Shaping a nanobody against an IS1595 family transposase

The target is an IS1595 family transposase from Eubacteriales, or possibly just one domain of it. The binding site combines a largely hydrophobic helix near the start of the chain with a strand near its end, plus the loops around them.

Target sequence: MNDILPEELQKMLDFFNAATEAVENELAAEFACPLCGGKAYASKASTNGHVHAYCSKCDANFME

Starting nanobody, 121 residues long: QVQLVESGGGLVQAGGSLRLSCAASGFTSSINATYWYRQAPGKEREWVAAILTFRNEIRYADSVKGRFTISRDNAKNTVYLQMNSLKPEDTAVYYCNVITVVGRNEIEEYWGQGTQVTVSA

Folding the sequences together gives this model.
């Protein structure tokens, strides 16, 4: 495992987990960014369940 | 099948430049972070540079800051390491290392086979 950025890896996991929880039962949702508290958005593709998310304040992003 | 292929290594004189590539293929999830490491004969592997696509952050080891530049071409799914002002102490096998998030609290880690960089005095 890469040891140089363990805190950044945890931040990445926190953001992904929050986004997937937000769209667990919906195709799109807003959620509070766990990194900065800003407004974040998640969506889930109906065809394959892939999650996309981004935070409007800190620019954290995820694309499955 | 997932593959990481490093390329661009070679022999260069001190003060010269090389650009390394880490081409990724076969990934079903988005790549969340890419790292460059290097290992010289008889030495421990050391971190060189990172690009965290998660937050568009880039970081460098102090020994290469100002000389090396990491970048990414999303269309080609390839990460580059531009190495300028090369020194003999940069001589090493350079490896790329990729991290993907594949589920809740689940990551996968992949390593390339490496590309040799040799800097002559």
């Amino acid at each position: 495992m890469n040891d140089i950025l363990p805190e950044e890896l945890q931040k990445m996991l926190d953001f992904f987990n929050a986004a997937t929880e937000a769209v667990e039962n919906e195709l799109a949702a807003e959620f509070a960014c766990p990194l900065c508290g800003g407004k974040a958005y998640a969506s889930k593709a109906s065809t394959n369940g892939h999650v996309h998310a981004y935070c409007s304040k800190c620019d954290a992003n995820f694309m499955e | 099948q997932v593959q990481l292929v490093e390329s661009g290594g070679g022999l260069v004189q001190a003060g010269g430049s090389l650009r390394l590539s880490c081409a990724a293929s076969g990934f079903t999830s988005s790549i969340n972070a890419t790292y460059w490491y290097r290992q010289a004969p008889g030495k421990e592997r050391e971190w060189v540079a990172a690009i965290l696509t998660f937050r568009n952050e880039i970081r460098y080891a102090d020994s290469v800051k100002g000389r090396f530049t990491i970048s990414r071409d999303n269309a080609k799914n390839t990460v580059y390491l531009q190495m300028n002002s090369l020194k003999p102490e940069d001589t090493a096998v350079y490896y790329c290392n990729v991290i993907t998030v594949v589920g809740r609290n689940e990551i996968e880690e992949y390593w390339g086979q490496g590309t040799q960089v040799t800097v002559s005095a």

The structures and outcomes described here are all computed predictions, plausible but never checked by measurement. Residues are numbered sequentially along each chain, not by an antibody scheme.

At the start, the binder's CDR1 loop reaches both ends of the target chain, CDR2 touches the helix and the strand, and CDR3 lies against the helix. Each round changes the best design so far and is compared with it. Changes carry forward only when they improve on it.

How does Y35G change binding to the target? It leaves predicted binding about as is, so the starting design stays. The CDR1 tyrosine rests on the target's N2 and L5, while glycine makes no lasting contact. The binder's Y37 trades its contact with target N2 for one with L5, which may partly compensate.

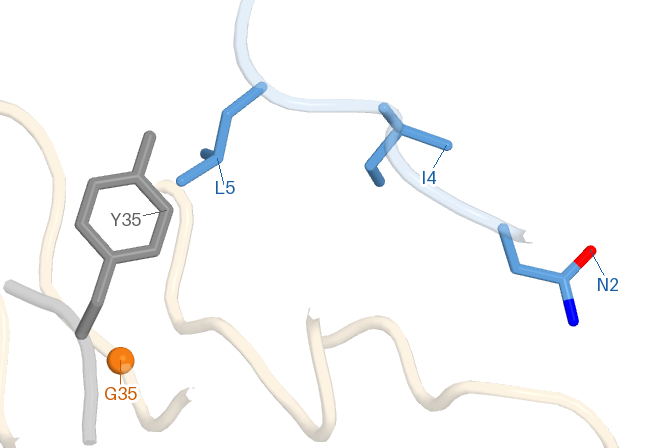
Y35G beside target N2, I4 and L5, with the old side chain in gray, the new residue in orange and the target's residues in blue. Each close-up shows one of several predicted models, with close polar atoms joined by dashes; the discussion ignores those that don't recur across predictions.

Is L52F/F54L/N105D harmful or helpful? Very helpful, the prediction says, and all three changes carry forward. In CDR2, F52 puts a larger hydrophobic side chain against target L5 and E8, while L54 keeps the old ring's packing partners and its backbone pairing with target N61. In CDR3, D105 preserves the hydrogen bond to target N17 and adds one from its own backbone. A better fit around the helix is plausible, but no single change can take the credit.

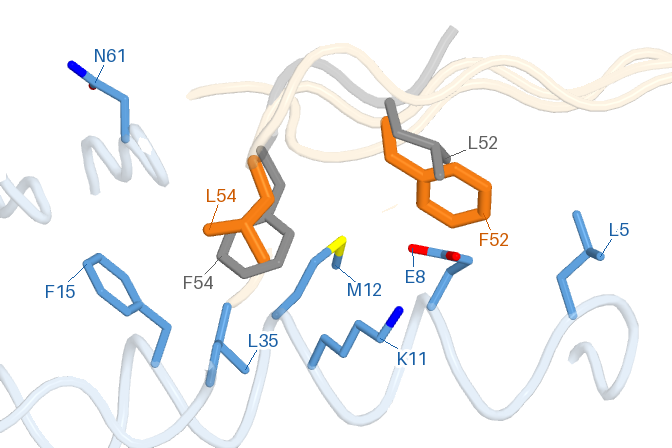
F54L and L52F with target L5, E8, K11, M12, F15, L35 and N61.

With T28A/N32K/Y35L, is binding tightened or loosened? Loosened, by the look of the model, so these CDR1 changes are dropped. Position 28 has little contact to lose, and K32 keeps the packing on target M12 and F62 while adding a hydrogen bond to the M63 backbone. Leucine at 35, though, touches only target L5, giving up the tyrosine's packing on N2 and I4 and its hydrogen bond to the I4 backbone. The binder's W47 and R59 also lose target L5, and together the losses may outweigh the new bond.

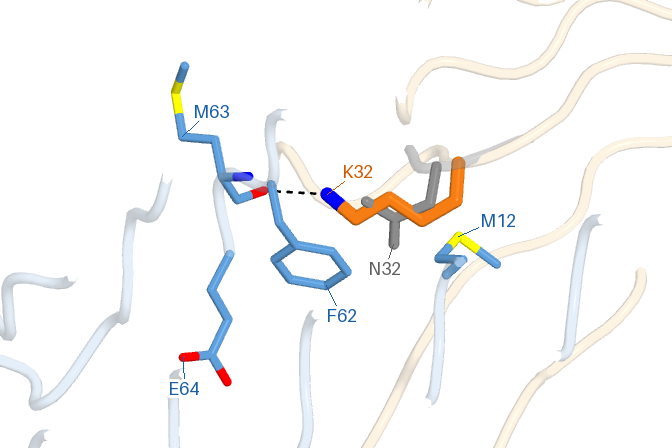
N32K with target M12, F62, M63 and E64.

What does S30T/L54E/G103Q do to target engagement? Far weaker engagement is predicted, and the set is discarded. The variant cannot be placed reliably on the target, so only the old contacts offer clues. The binder's S30 bonds to the backbone of target M63, G103 grazes the helix, and L54 sits among target M12, F15, L35 and A60. Burying a charged glutamate in that oily patch is a likely cost, though it is not tested alone.

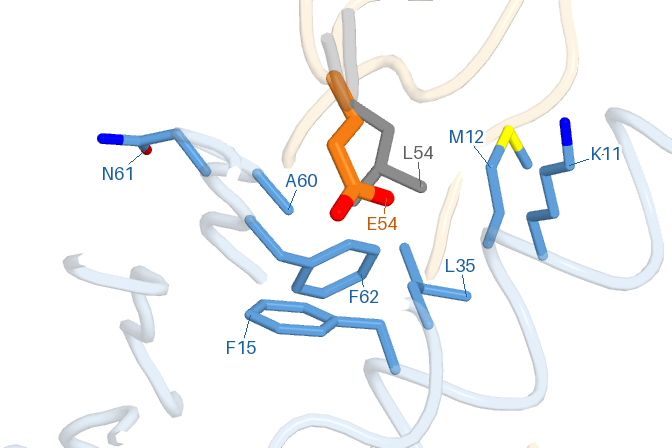
L54E laid onto the earlier design's pose, with target residues including M12, F15, L35 and A60.

How does N56H affect binding? It makes essentially no predicted difference, and asparagine stays. Neither side chain at this CDR2 position holds a steady contact with the target in this design, so there seems little to gain or lose.

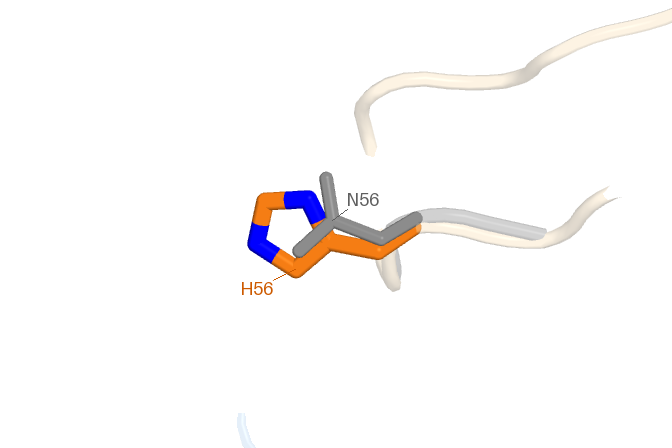
N56H, with no target residue close enough to be drawn.

Does S30F hurt or help? It apparently hurts predicted binding, so serine stays. The CDR1 serine hydrogen-bonds to the backbone of target M63. Phenylalanine still leans on M63 but has no hydroxyl, and the bond disappears, as does the contact between the binder's N32 and target F62. Extra hydrophobic bulk seems a poor substitute for a polar contact with exposed backbone.

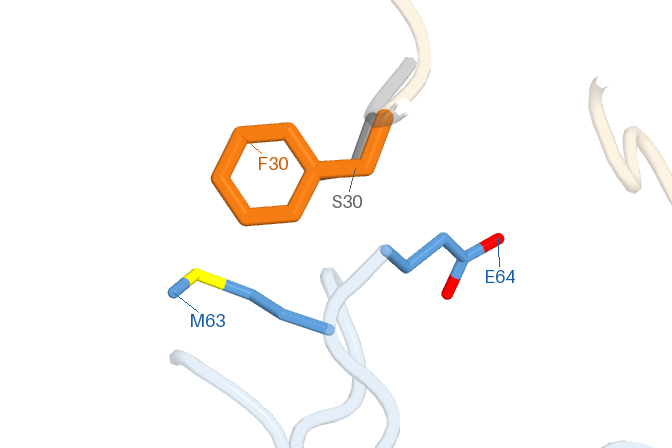
S30F with target M63 and E64.

Does I107L tighten or loosen binding? It tightens it in the model, and the change is kept. Isoleucine at this CDR3 position touches target M1 and L9, whereas leucine touches L9 and L13, a turn apart on the helix. The binder's V101 also picks up target M12, and its E109 picks up target M1. The two side chains are the same size, so the gain probably comes from shape, with leucine branching farther from the backbone.

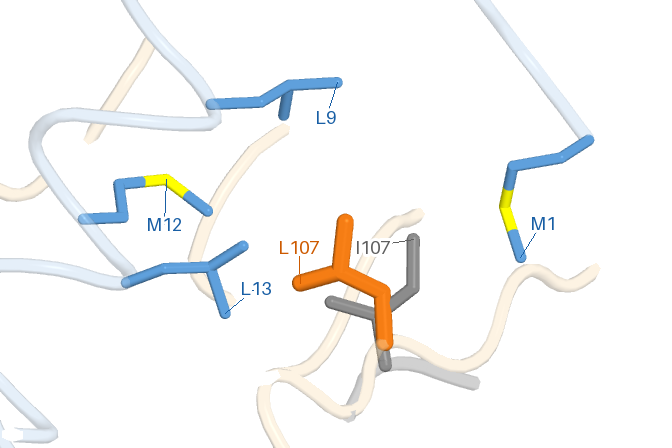
I107L with target M1, L9, M12 and L13.

What is the consequence of V102N for engagement? It is expected to be much weaker, so valine stays. This CDR3 valine has no stable contact with the target, yet replacing it leaves no trustworthy binding pose. The contacts do not explain this result. Perhaps valine helps the loop hold its shape.

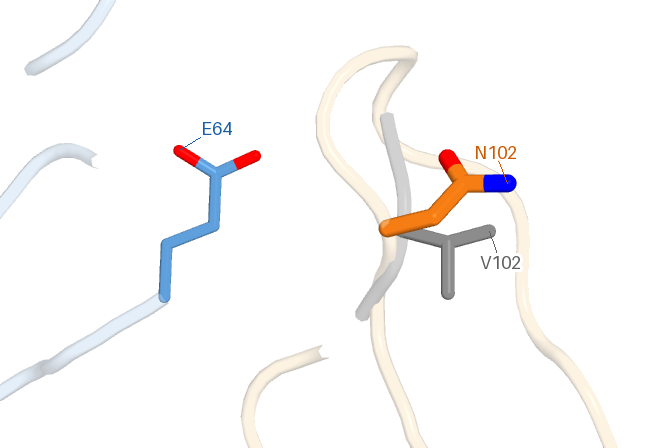
V102N laid onto the earlier design's pose, with target E64.

What does R55F do to binding? It boosts predicted binding and carries forward. The CDR2 arginine lies against target L35, C58 and A60, with its positive charge close to that of target K11. Phenylalanine keeps L35 and meets the helix at E8, K11 and M12. The binder's L54 gives up some packing, but its S30 gains a backbone pairing with target M63, and its S29 and A33 gain contacts too. Swapping charge repulsion for nonpolar packing is a reasonable explanation.

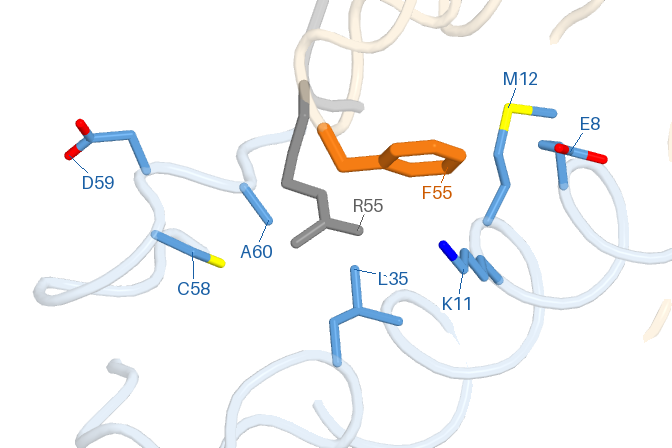
R55F with target E8, K11, M12, L35, C58, D59 and A60.

Is F55I/V101I harmful or helpful? Helpful, according to the model, and both changes are kept. I55 has the same target partners as the ring it replaces, and I101 in CDR3 still covers target M12, L13 and F16, now with an extra carbon. Target L9 passes from the binder's I99 and L107 to its F52, and the binder's N56 gains a hydrogen bond to the backbone of target D59. The fit may be snugger, though the two changes cannot be separated.

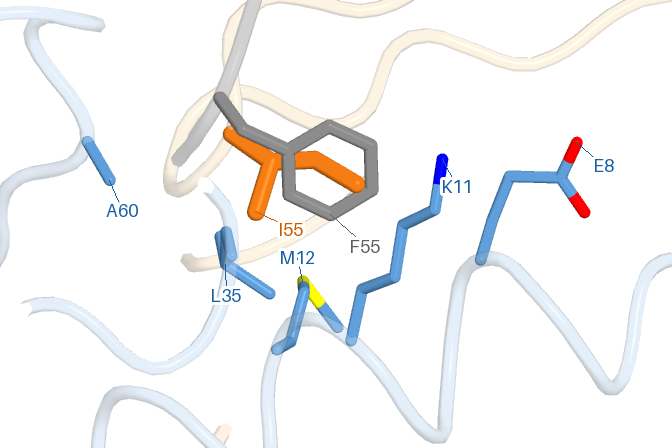
F55I with target E8, K11, M12, L35 and A60.

With T53V/I99T, is the grip tighter or looser? Looser, as computed, and the pair is set aside. T53 in CDR2 only brushes target N61, and valine loses even that. I99 in CDR3 lightly touches target N2, L9 and M12, and threonine no longer reaches M12. The cost may be indirect: although the binder's I31 gains target F62, its N32, Y35 and I55 lose target M12, L9 and L35, respectively.

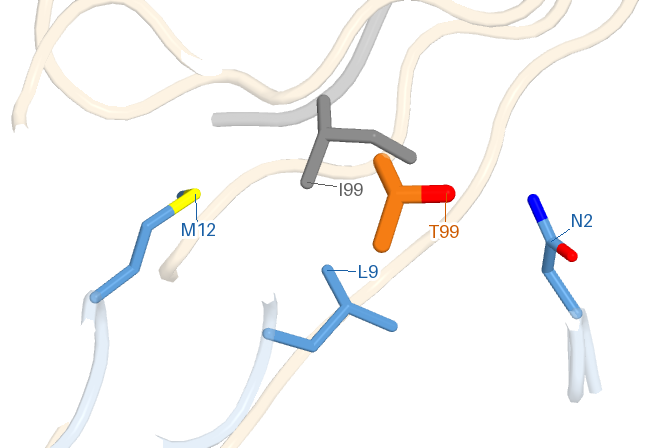
I99T with target N2, L9 and M12.

What should we expect from S29N? Probably no change in modelled engagement, so serine remains. Both small polar residues rest against target E64 at the very end of the chain. A new contact between the binder's R104 and target N17 brings no evident benefit.

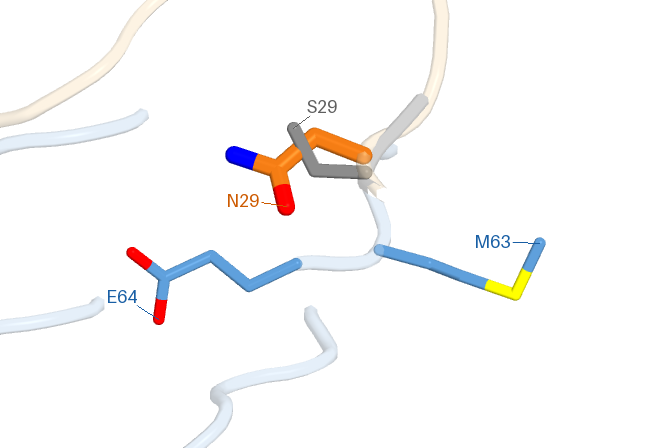
S29N with target M63 and E64.

How does T53L alter binding? Predicted binding stays about level, and the change is not kept. Leucine loses the threonine's faint contact with target N61 and finds no replacement, while the binder's S30 picks up target F62. Added hydrophobic surface presumably earns little when it has nothing to lie against.

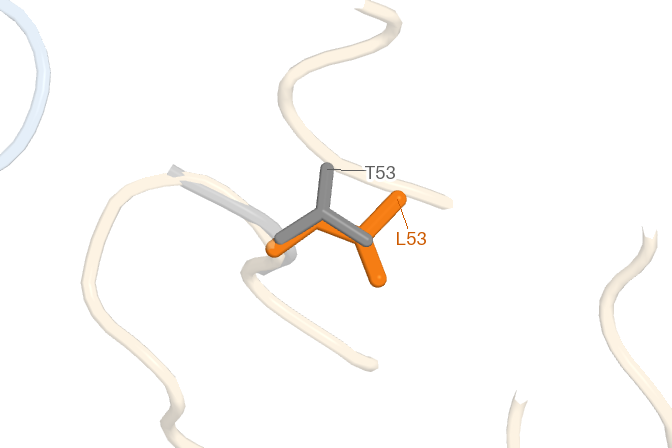
T53L, with no target residue near enough to appear.

Is R59D/D105H a help or a hindrance? A hindrance, the model suggests, so neither change stays. The binder's R59, in CDR2, forms a salt bridge with target E8, and aspartate replaces that attraction with two neighboring negative charges. Histidine at 105 still hydrogen-bonds to target N17, but the bond from the binder's backbone is gone. The charge reversal is the more obvious suspect, though either change could contribute.

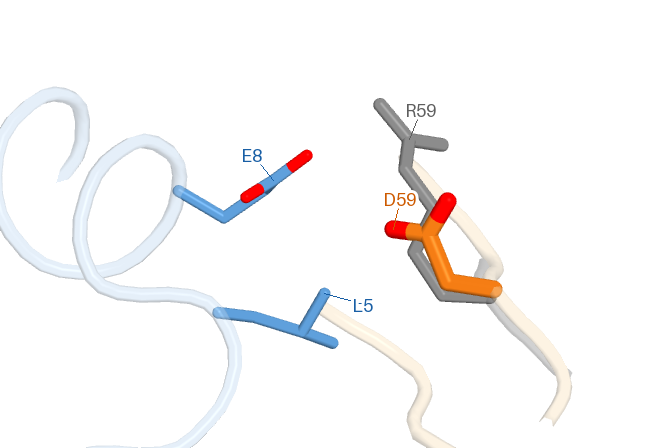
R59D with target L5 and E8.

Is binding tightened or loosened by Y35N/I55V? It is predicted to loosen, and the pair is dropped. The binder's Y35 spans target N2, I4 and L9 and bonds to the I4 backbone, whereas asparagine scarcely reaches N2. Valine at 55 loses target E8, and the binder's F52 loses target L9. Shorter side chains probably leave the interface less filled, but since glycine at 35 is tolerated in the starting design, losing the tyrosine may not be the cause.

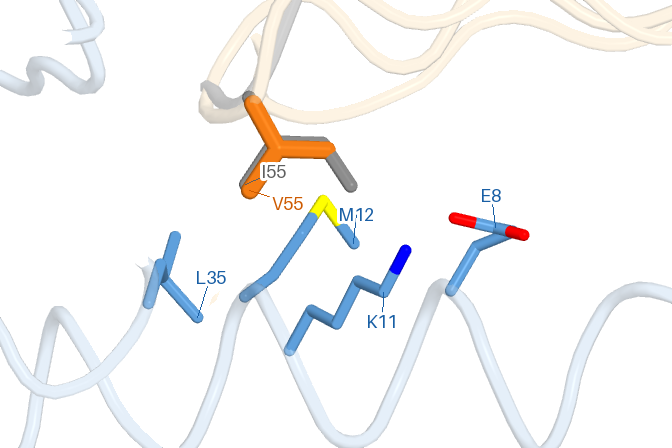
I55V with target E8, K11, M12 and L35.

What follows for engagement from S30D/F52E/T53S? The prediction is far weaker engagement, with no dependable pose, and the set is rejected. In the best design so far, F52 covers target L5, E8, L9 and M12, S30 bonds to the backbone of target M63, and T53 hardly takes part. Glutamate at 52 would put a negative charge on a hydrophobic surface beside the already negative E8. That seems costly, though the other changes may share the blame.

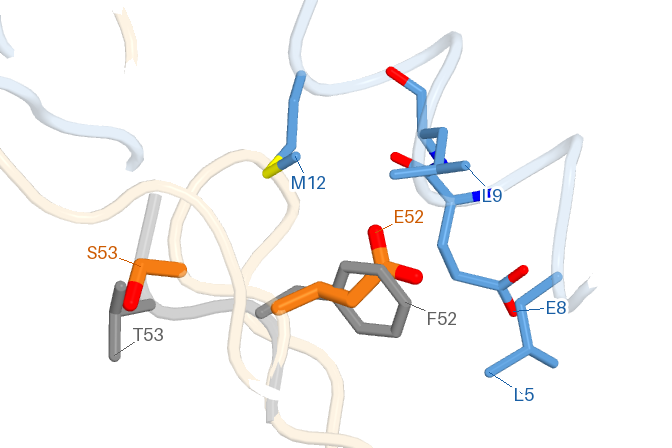
F52E and T53S laid onto the earlier design's pose, with target L5, E8, L9 and M12.

How does E57A/I101W change binding? It sharply erodes predicted binding and is not kept. Alanine removes the CDR2 glutamate's salt bridge to target K11, along with its unfavorable closeness to target E8. Tryptophan touches the same target M12, L13 and F16 as isoleucine, but the binder's N32 loses target M12, and its Y35 and F52 lose target L9. The big ring may prop the surfaces apart, and the missing salt bridge may matter as well.

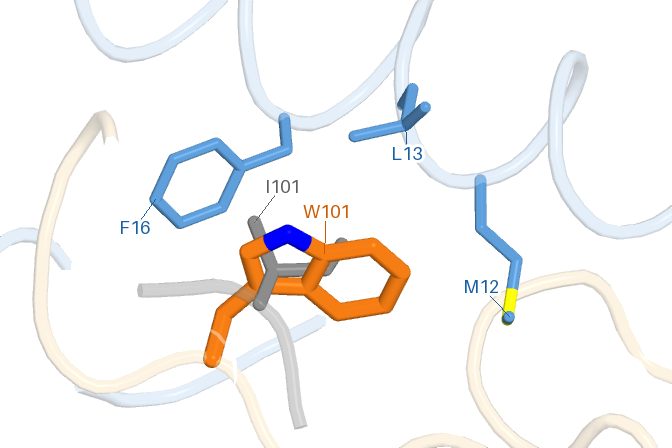
I101W with target M12, L13 and F16.

Does L54F/N56G/I101V help or harm? It does considerable harm in the model, so all three are dropped. Restoring phenylalanine at 54 keeps the backbone pairing with target N61 but exchanges target F15 and F62 for K11. Glycine at 56 loses the hydrogen bond to target D59 and may make CDR2 floppier. Valine at 101 keeps the same partners, while the binder's A33 and F52 lose target M12. The result fits a preference for L54 and I101 without isolating either.

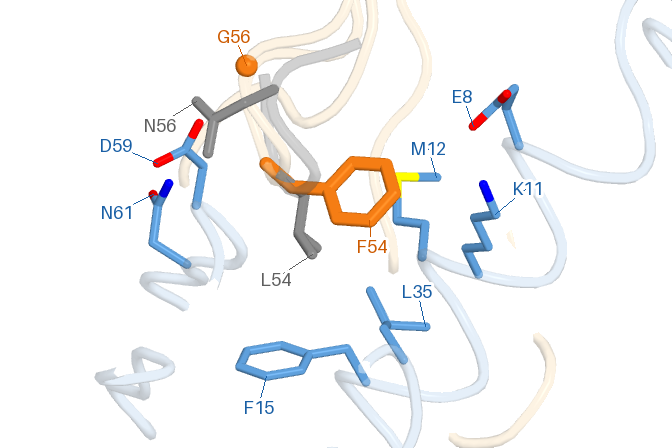
L54F and N56G with target E8, K11, M12, F15, L35, D59 and N61.

With S29G, is binding tightened or loosened? Seemingly neither, going by the prediction, and serine stays. Its packing on target E64 fades to a light touch on M63 and E64, while the binder's L107 regains target L9. As with asparagine here, the side chain at this edge of CDR1 appears to matter little.

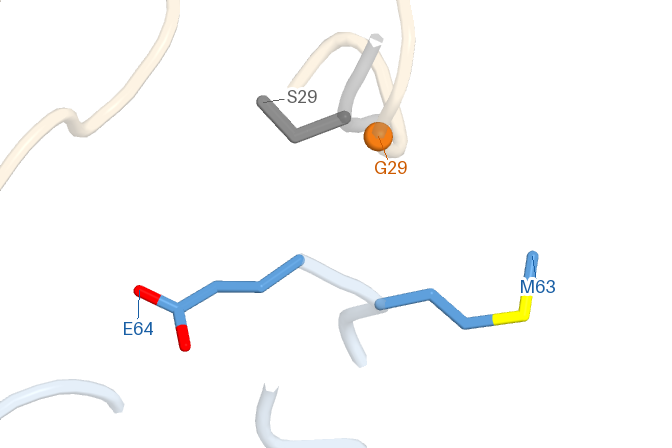
S29G with target M63 and E64.

The best design overall is the one from the F55I/V101I round. It differs from the start by L52F/F54L/R55I/V101I/N105D/I107L, is predicted to be a far better binder, and has a confidently modelled interface.

Its sequence: QVQLVESGGGLVQAGGSLRLSCAASGFTSSINATYWYRQAPGKEREWVAAIFTLINEIRYADSVKGRFTISRDNAKNTVYLQMNSLKPEDTAVYYCNVITIVGRDELEEYWGQGTQVTVSA

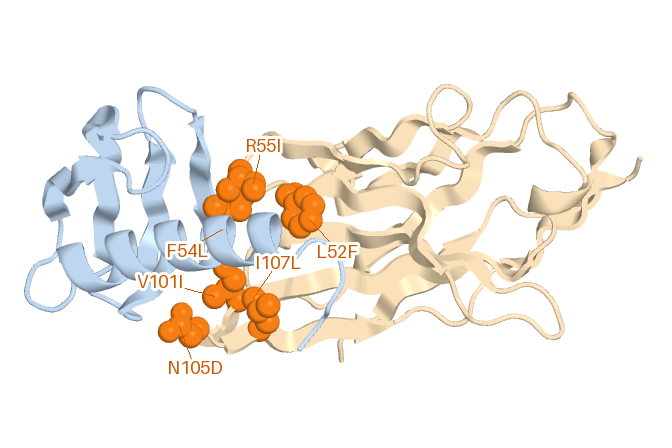
The whole final complex, with the target in pale blue, the binder in pale orange and the side chains that differ from the start as orange spheres.

So what does this target want from a binder? The predictions favor well-fitted hydrophobic side chains on and around its helix. On the binder, that means phenylalanine at 52, leucine at 54, a nonpolar residue such as isoleucine at 55, isoleucine at 101 and leucine at 107. Most of these converge on target M12, while the binder's Y35, Y37 and W47 cover the target's opening loop. The evidence is cleanest at 55 and 107, where single changes improve the design.

Around that core, the predictions favor keeping the polar matches: binder S30 with the backbone of target M63, the backbone at 54 with target N61, N56 with target D59, D105 with target N17, and the salt bridges from E57 and R59 to target K11 and E8. Binder position 29 looks tolerant, and 53 accepts leucine. The models argue against a bulky ring at 30 and against asparagine in place of V102, even though that valine makes no steady contact. Judging from combined changes, they also advise against acidic residues at 52, 54 or 59, and against a side chain as large as tryptophan at 101.